# Designing a minibinder for a DUF1553 domain-containing protein

The target is a DUF1553 domain-containing protein.

Target sequence: MTAASATRGSNELLFSEILTKVNNAKDKAKKIAVLKQYDHPSLRMIIKGSFDPSIEWDLPEGTPPYMANEAPAGTEHTILKNDAKRLWHFIKGADKNTTKTQKETLFIQMLEGLHQDEAQLILDAKNKKLHRVYKGLSESVVKEAFGWNDLFVKVEQK

Starting minibinder: SEEQIEILKFFPKSDLEEALEYFLEDPDDPEFKDIIEALKEVVAEKPEGDDDVDKAEYQALLKEYKDSNFVPMMLPLFKMMGFAPPALQQ

This is the structural model for those sequences.
Amino acid sequence: MTAASATRGSNELLFSEILTKVNNAKDKAKKIAVLKQYDHPSLRMIIKGSFDPSIEWDLPEGTPPYMANEAPAGTEHTILKNDAKRLWHFIKGADKNTTKTQKETLFIQMLEGLHQDEAQLILDAKNKKLHRVYKGLSESVVKEAFGWNDLFVKVEQK
Amino acid sequence: SEEQIEILKFFPKSDLEEALEYFLEDPDDPEFKDIIEALKEVVAEKPEGDDDVDKAEYQALLKEYKDSNFVPMMLPLFKMMGFAPPALQQ
Repeated sequence: MTAASATRGSNELLFSEILTKVNNAKDKAKKIAVLKQYDHPSLRMIIKGSFDPSIEWDLPEGTPPYMANEAPAGTEHTILKNDAKRLWHFIKGADKNTTKTQKETLFIQMLEGLHQDEAQLILDAKNKKLHRVYKGLSESVVKEAFGWNDLFVKVEQK
Repeated sequence: SEEQIEILKFFPKSDLEEALEYFLEDPDDPEFKDIIEALKEVVAEKPEGDDDVDKAEYQALLKEYKDSNFVPMMLPLFKMMGFAPPALQQ
């Protein structure tokens, strides 16, 4: 039994659970529908961070040495929905008051506070490979779902 | 702060409203308190459909404030959210 599964309804899915639904959806239209159903600025930030080449992560490539939180979902200290607004610290050219070593420590602390699947999700985004991890999570799917142009920016029409 | 307000005026009102709603999910977070207050001020004063912005003027403001706390912090965050002034949406 997992406490997280028992205490969260379908509208409180972890981002890793949302992207698993995208992975398992039968076709492009259904994948887009899942992304639109769970659209949130935090989810968009993480996906954009994986797809947009103009976003460069100021972190070492690969996987840092962190202790994965293997406890059941819902027992973790934090979730990506809440942490995404703090990802700006890890973007190249941002947060000039934090040294590279401090950024690595902060990132590891974030990973260790997340459920292990959430931590793996942000690692895959940082390494620019969400499209390889989740079947059919393509550039065209995410742009259509979120209304992004070729610069990954929302376009407003009058 | 005044630099925040001056720069935020270049963003579409709908983007500013979405950003404000997002940060208000945790209104007591000390890291975002200043941007919340700036967003409230700009959203309250910005007319609907005020999308005609001067790209050169915006770029000049970014250059003027490149070493402020706002430009290296909030602009990367807005970029991650997918927000940009209309002049940069082309």

All structures and binding effects here are computed rather than measured, and may be mistaken.

## Helices 2 and 3

Round 1 makes p.Glu18Asp in the binder's helix 2, where the glutamate forms salt bridges with target Arg44 and Lys154. Once it is introduced, predicted binding is neither tighter nor weaker. The shorter aspartate holds neither partner, so those bridges seem dispensable. We keep the starting design.

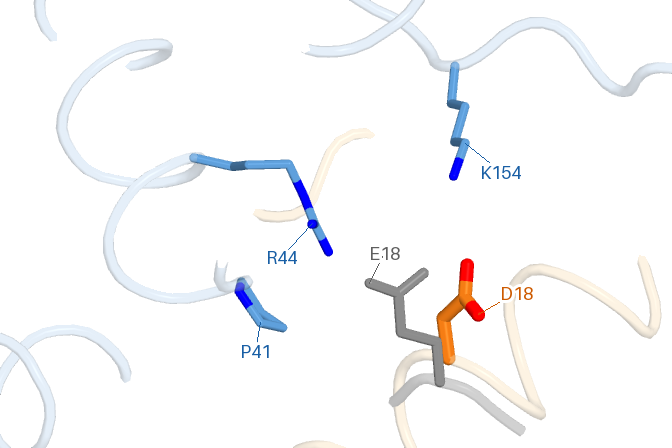
p.Glu18Asp near target Pro41, Arg44 and Lys154, with the old side chain gray, the new one orange and target residues blue. Here and below, any dashes link polar atoms that lie close in one sampled model; some don't hold up in repeat predictions, and the text doesn't count them.

Round 2 tries p.Glu41Gln in helix 3, at a residue with no lasting target contact. Our model suggests that this leaves recognition about the same. Glutamine finds no partner either, and is not kept.

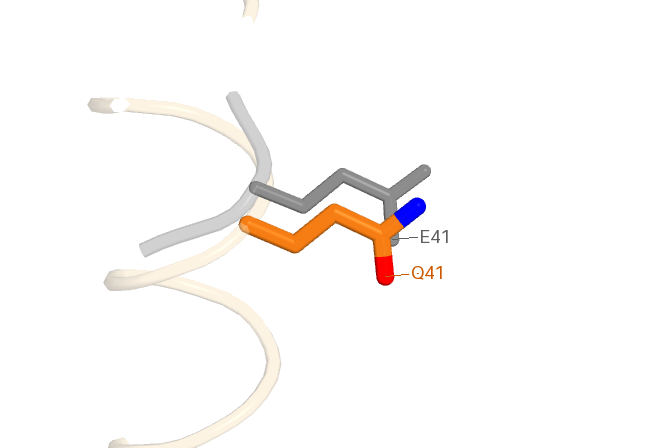
p.Glu41Gln, with no target residue close enough to draw.

## Helix 5 and the edge near target Glu156

Round 3 pairs p.Met80Gln with p.Met81Val in helix 5. Both methionines rest against target Met45, and Met80 also meets target Leu87 and Ile91. After these replacements, the binder is predicted to bind more loosely. Both new residues still reach that patch, but polar glutamine and short, branched valine may suit it less than flexible, oily methionine. The methionines stay.

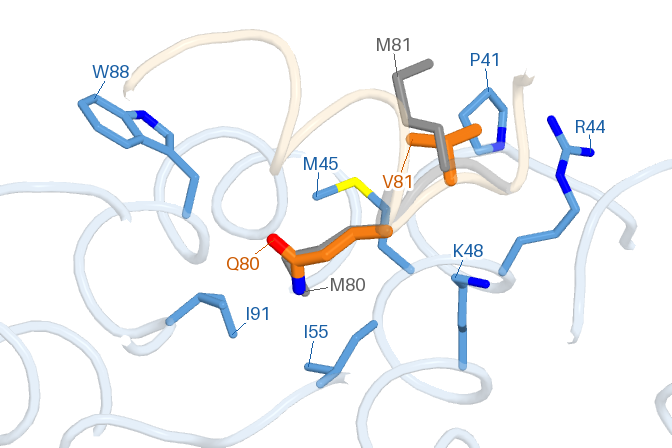
p.Met80Gln and p.Met81Val among target Pro41, Met45, Ile55 and Ile91.

Round 4 brings p.Pro12Lys to a loop position with no stable target contact. The predicted verdict is stabilizing for binding. Lysine lies against target Glu156, probably helped by its reach and opposite charge. This becomes the best design so far.

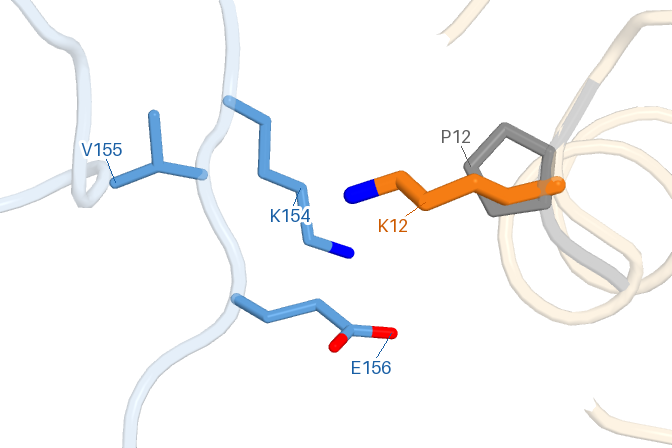
p.Pro12Lys beside target Lys154, Val155 and Glu156.

Round 5 combines p.Asp15Thr in helix 2 with p.Pro76His and p.Lys79Asn in helix 5. Asp15 grazes target Lys154, Pro76 sits against target Ala94, and Lys79 hydrogen-bonds to target Ser54. Predicted binding is better than that of the best design so far.

Thr15 makes no lasting contact, His76 spreads across target Trp88, Ile91 and Ala94, and Asn79 hydrogen-bonds to target Lys48. Removing an acid near target Glu156 and a base near target Lys48 may also ease repulsion. All three carry forward, with no way to divide the credit.

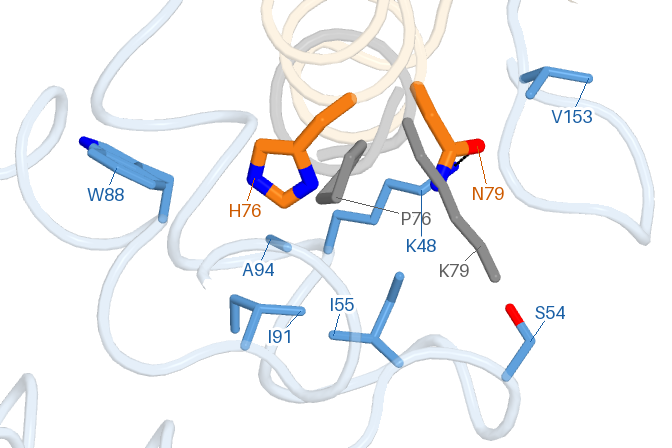
p.Lys79Asn and p.Pro76His near target Lys48, Ser54, Trp88, Ile91 and Ala94.

## Around target His40 and His89

Round 6 makes p.Glu25Ser in helix 2, where the glutamate hydrogen-bonds to target His40. Once serine is introduced, the binder is predicted to hold about as well. The bond disappears, suggesting it contributes little or is offset by new contacts from binder Glu31 and Phe32. Glu25 stays.

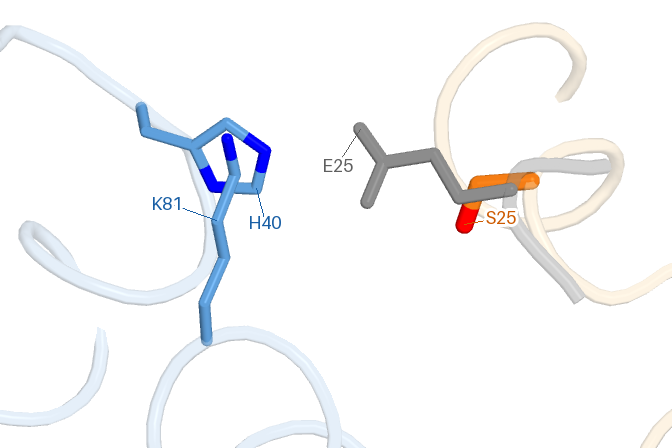
p.Glu25Ser near target His40 and Lys81.

Round 7 tests p.Glu18Phe and p.Glu31Tyr. Glu18 pairs with target Arg44, while the loop residue Glu31 pairs with target Arg86 and hydrogen-bonds to target His89. Our model suggests that these replacements hinder recognition. The rings settle against target Pro41 and His89 respectively, but cannot supply the charge this basic surface seems to favor. Neither is kept.

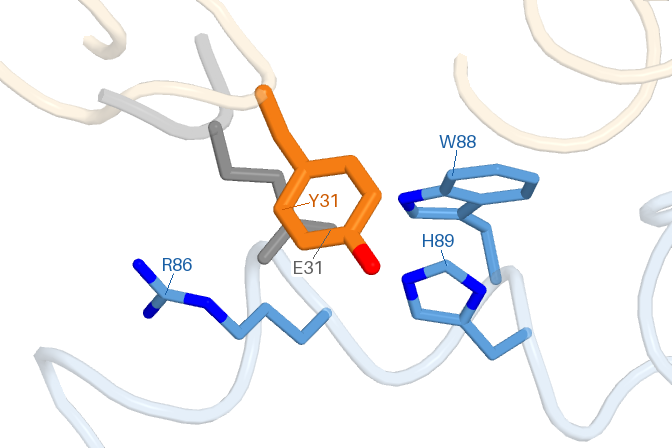
p.Glu31Tyr beside target Arg86, Trp88 and His89.

## The loops facing the target's tail

Round 8 joins p.Asp29Asn, p.Phe83Tyr and p.Ala84Ser, all in loops. Asp29 forms a salt bridge with target Arg86, Phe83 leans on target Lys154, and Ala84 on target Val153. After these replacements, the binder is expected to bind less tightly. Tyr83 keeps its contact, but Asn29 and Ser84 only brush their partners. Lost charge or poorer packing could be responsible, and the set is dropped.

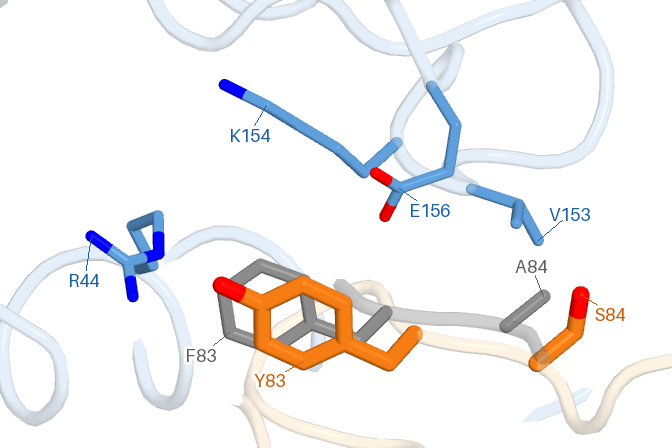
p.Phe83Tyr and p.Ala84Ser near target Arg44, Val153, Lys154 and Glu156.

Round 9 makes p.Phe83Asp alone, replacing the ring against target Lys154. The predicted effect is destabilizing for binding. Aspartate hardly reaches target Val153 or Lys154 and forms no salt bridge, so nonpolar packing seems more useful here than opposite charge. Phe83 stays.

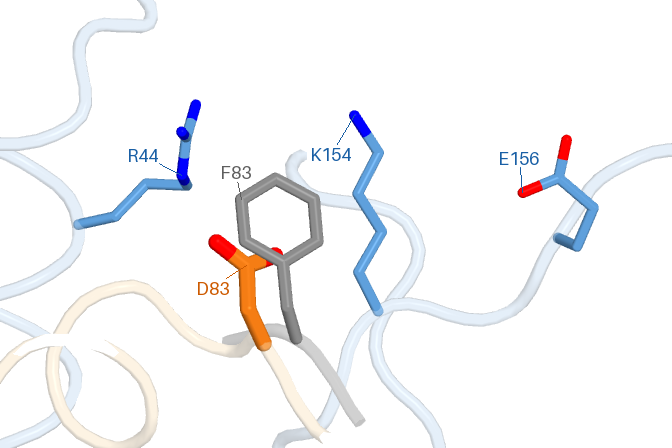
p.Phe83Asp near target Arg44, Lys154 and Glu156.

Round 10 tries p.Lys12Tyr, where the lysine now forms a salt bridge with target Glu156. Predicted binding is on par with that of the best design so far. Tyrosine lies along target Glu156, Gln157 and Lys158, suggesting that broader packing can stand in for charge. Lys12 is retained.

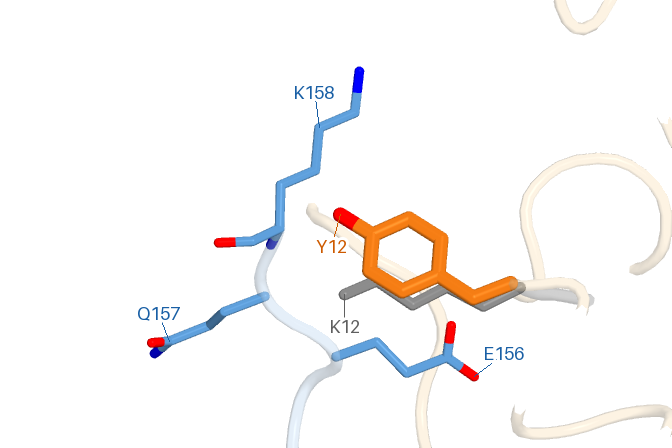
p.Lys12Tyr alongside target Glu156, Gln157 and Lys158.

Round 11 couples p.Glu25Ile with p.Phe83Tyr, at the contacts with target His40 and Lys154 respectively. Once they are introduced, the binder is predicted to be much weaker. The model cannot place it reliably, so there are no contacts to explain why. Tyr83 has now appeared in two unfavorable sets, but never alone. Both replacements are discarded.

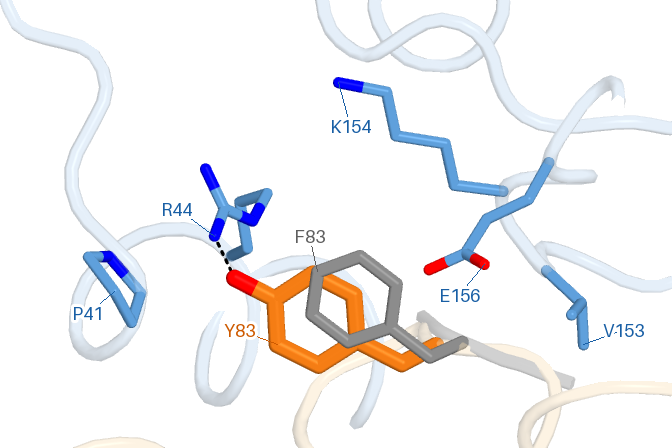
p.Phe83Tyr near target Arg44, Val153, Lys154 and Glu156.

## The surface from target Lys85 to Ala94

Round 12 makes p.Phe32Leu in a loop, where the ring lies against target Lys85 and Arg86. Our model suggests that this severely hinders recognition. Leucine keeps only the Lys85 contact. A flat aromatic face probably suits these long, positive side chains better, and may also brace the binder's loop. Phe32 stays.

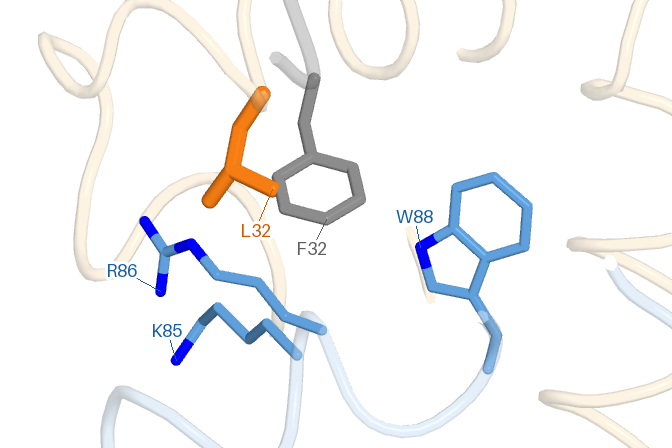
p.Phe32Leu beside target Lys85, Arg86 and Trp88.

Round 13 tests p.Met73Tyr in helix 5, where methionine rests on target Trp88. After this replacement, the binder is predicted to bind far more loosely. Tyrosine still meets Trp88, but binder His76 loses its contact there. The rigid ring may crowd its neighbors, though the contacts hardly explain so large a drop. It is not kept.

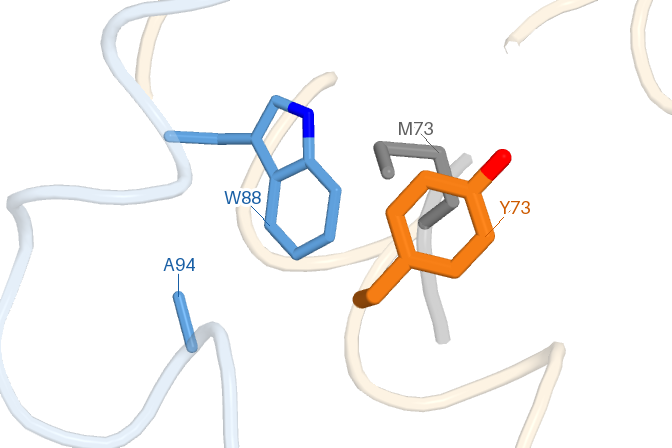
p.Met73Tyr near target Trp88 and Ala94.

Round 14 pairs p.Pro72Asn with p.Met73Arg. Pro72 has no lasting target contact, and Met73 rests on target Trp88. The predicted verdict is stabilizing for binding.

Asn72 hydrogen-bonds to the backbone of target Gly93 and Ala94, while Arg73 keeps the Trp88 contact. Arginine is flexible like methionine, and its positive tip can favor an aromatic face. Either replacement could drive the gain, and together they give the new best design so far.

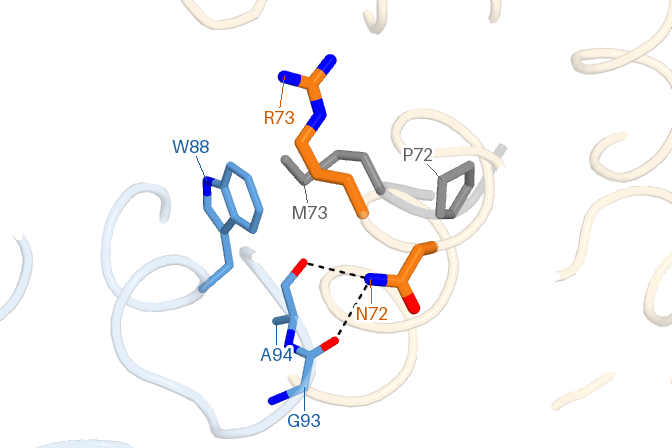
p.Pro72Asn and p.Met73Arg beside target Trp88, Gly93 and Ala94.

Round 15 combines p.Glu31Arg with p.Asn69Met and p.Asn72Asp in helix 5. Glu31 engages target Arg86, Trp88 and His89, Asn69 grazes target Asn97, and Asn72 holds the target backbone at Gly93 and Ala94. Predicted binding is far worse than that of the best design so far.

Arg31 puts positive charge beside target Arg86, Met69 finds no partner, and Asp72 trades its backbone bonds for a salt bridge with target Lys96. Repulsion and the lost bonds are both plausible causes. None is kept.

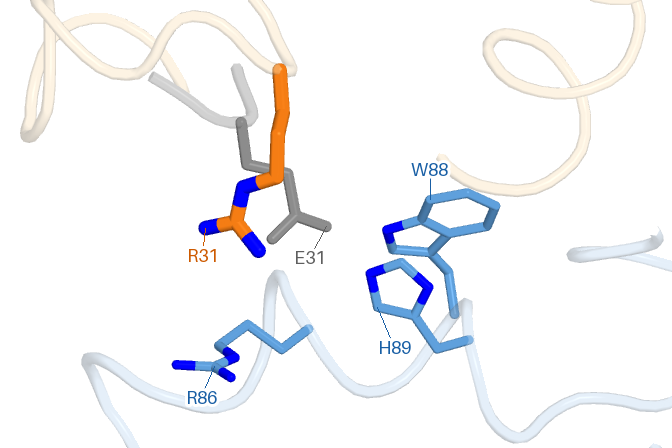
p.Glu31Arg near target Arg86, Trp88 and His89.

Round 16 tries p.Phe23Leu in helix 2 with p.Glu31Ala. Phe23 leans on target Lys85, and Glu31 bonds to target Arg86, Trp88 and His89. Once both are introduced, the binder is predicted to be weaker. Leu23 scarcely reaches Lys85 and Ala31 contacts nothing, so the loss may arise without any added repulsion. Both are dropped.

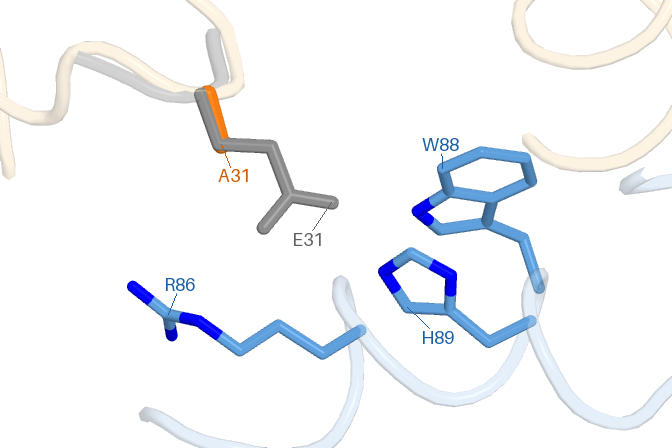
p.Glu31Ala near target Arg86, Trp88 and His89.

Round 17 makes p.Glu31Met and p.His76Trp. Glu31 has the same polar partners, and His76 sits against target Ala94. Our model suggests that the pair hinders recognition. Met31 lies against target Arg86, and Trp76 covers target Ile91, Gly93 and Ala94, but this packing apparently fails to repay the lost polar bonds. Neither carries forward.

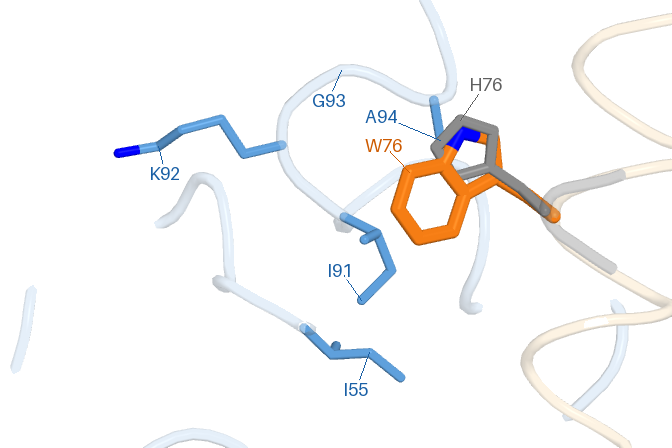
p.His76Trp among target Ile55, Ile91, Lys92, Gly93 and Ala94.

## The binder's C-terminus

Round 18 makes p.Gln90Trp at a residue with no stable target contact. After this replacement, the binder is expected to bind about as before. Tryptophan only skims target Lys158, probably too lightly to matter, so Gln90 stays.

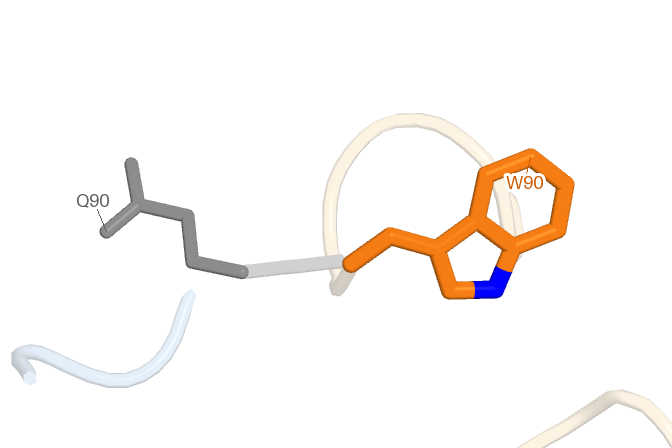
p.Gln90Trp, with the old binder laid onto the new pose and no target residue close enough to draw.

## What this target wants

The best design overall comes from round 14 and carries p.Pro12Lys, p.Asp15Thr, p.Pro72Asn, p.Met73Arg, p.Pro76His and p.Lys79Asn. It is predicted to bind far better than the start, with a confidently modelled interface.

Final minibinder: SEEQIEILKFFKKSTLEEALEYFLEDPDDPEFKDIIEALKEVVAEKPEGDDDVDKAEYQALLKEYKDSNFVNRMLHLFNMMGFAPPALQQ

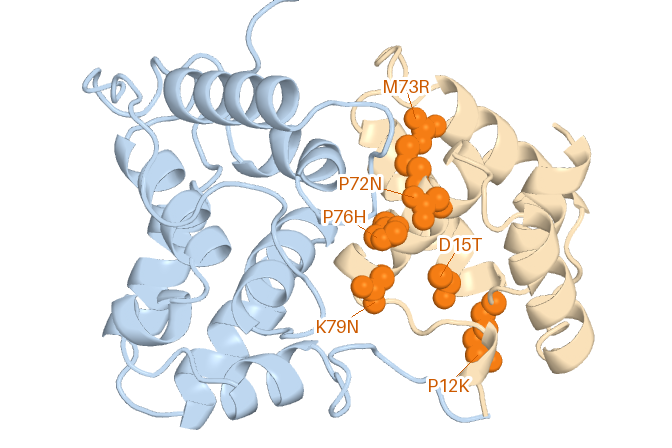
The final complex, with the target pale blue, the binder pale orange and side chains that differ from the start as orange spheres.

The predictions favor acids and aromatic rings around target Lys85 and Arg86: binder Asp26, Asp29 and Glu31 alongside Phe23 and Phe32. Every set replacing Glu31 fares worse, although it is never changed alone. Binder Tyr22, never varied, spans target His40, Pro41, Ser42, Met45 and Lys85.

In helix 5, they favor methionines at 80 and 81 against the patch around target Met45, a flexible side chain at 73 against target Trp88, and His76 beside target Ala94. Asparagines at 72 and 79 supply hydrogen bonds, though each is supported only as part of a set. Along the target's tail, they favor Phe83, and lysine or tyrosine over proline at binder position 12.

Binder positions 18, 25, 41 and 90 each tolerate the single replacement tested. The predictions argue against leucine at 32, tyrosine at 73, aspartate at 83 and, less certainly, positive charge facing target Arg86.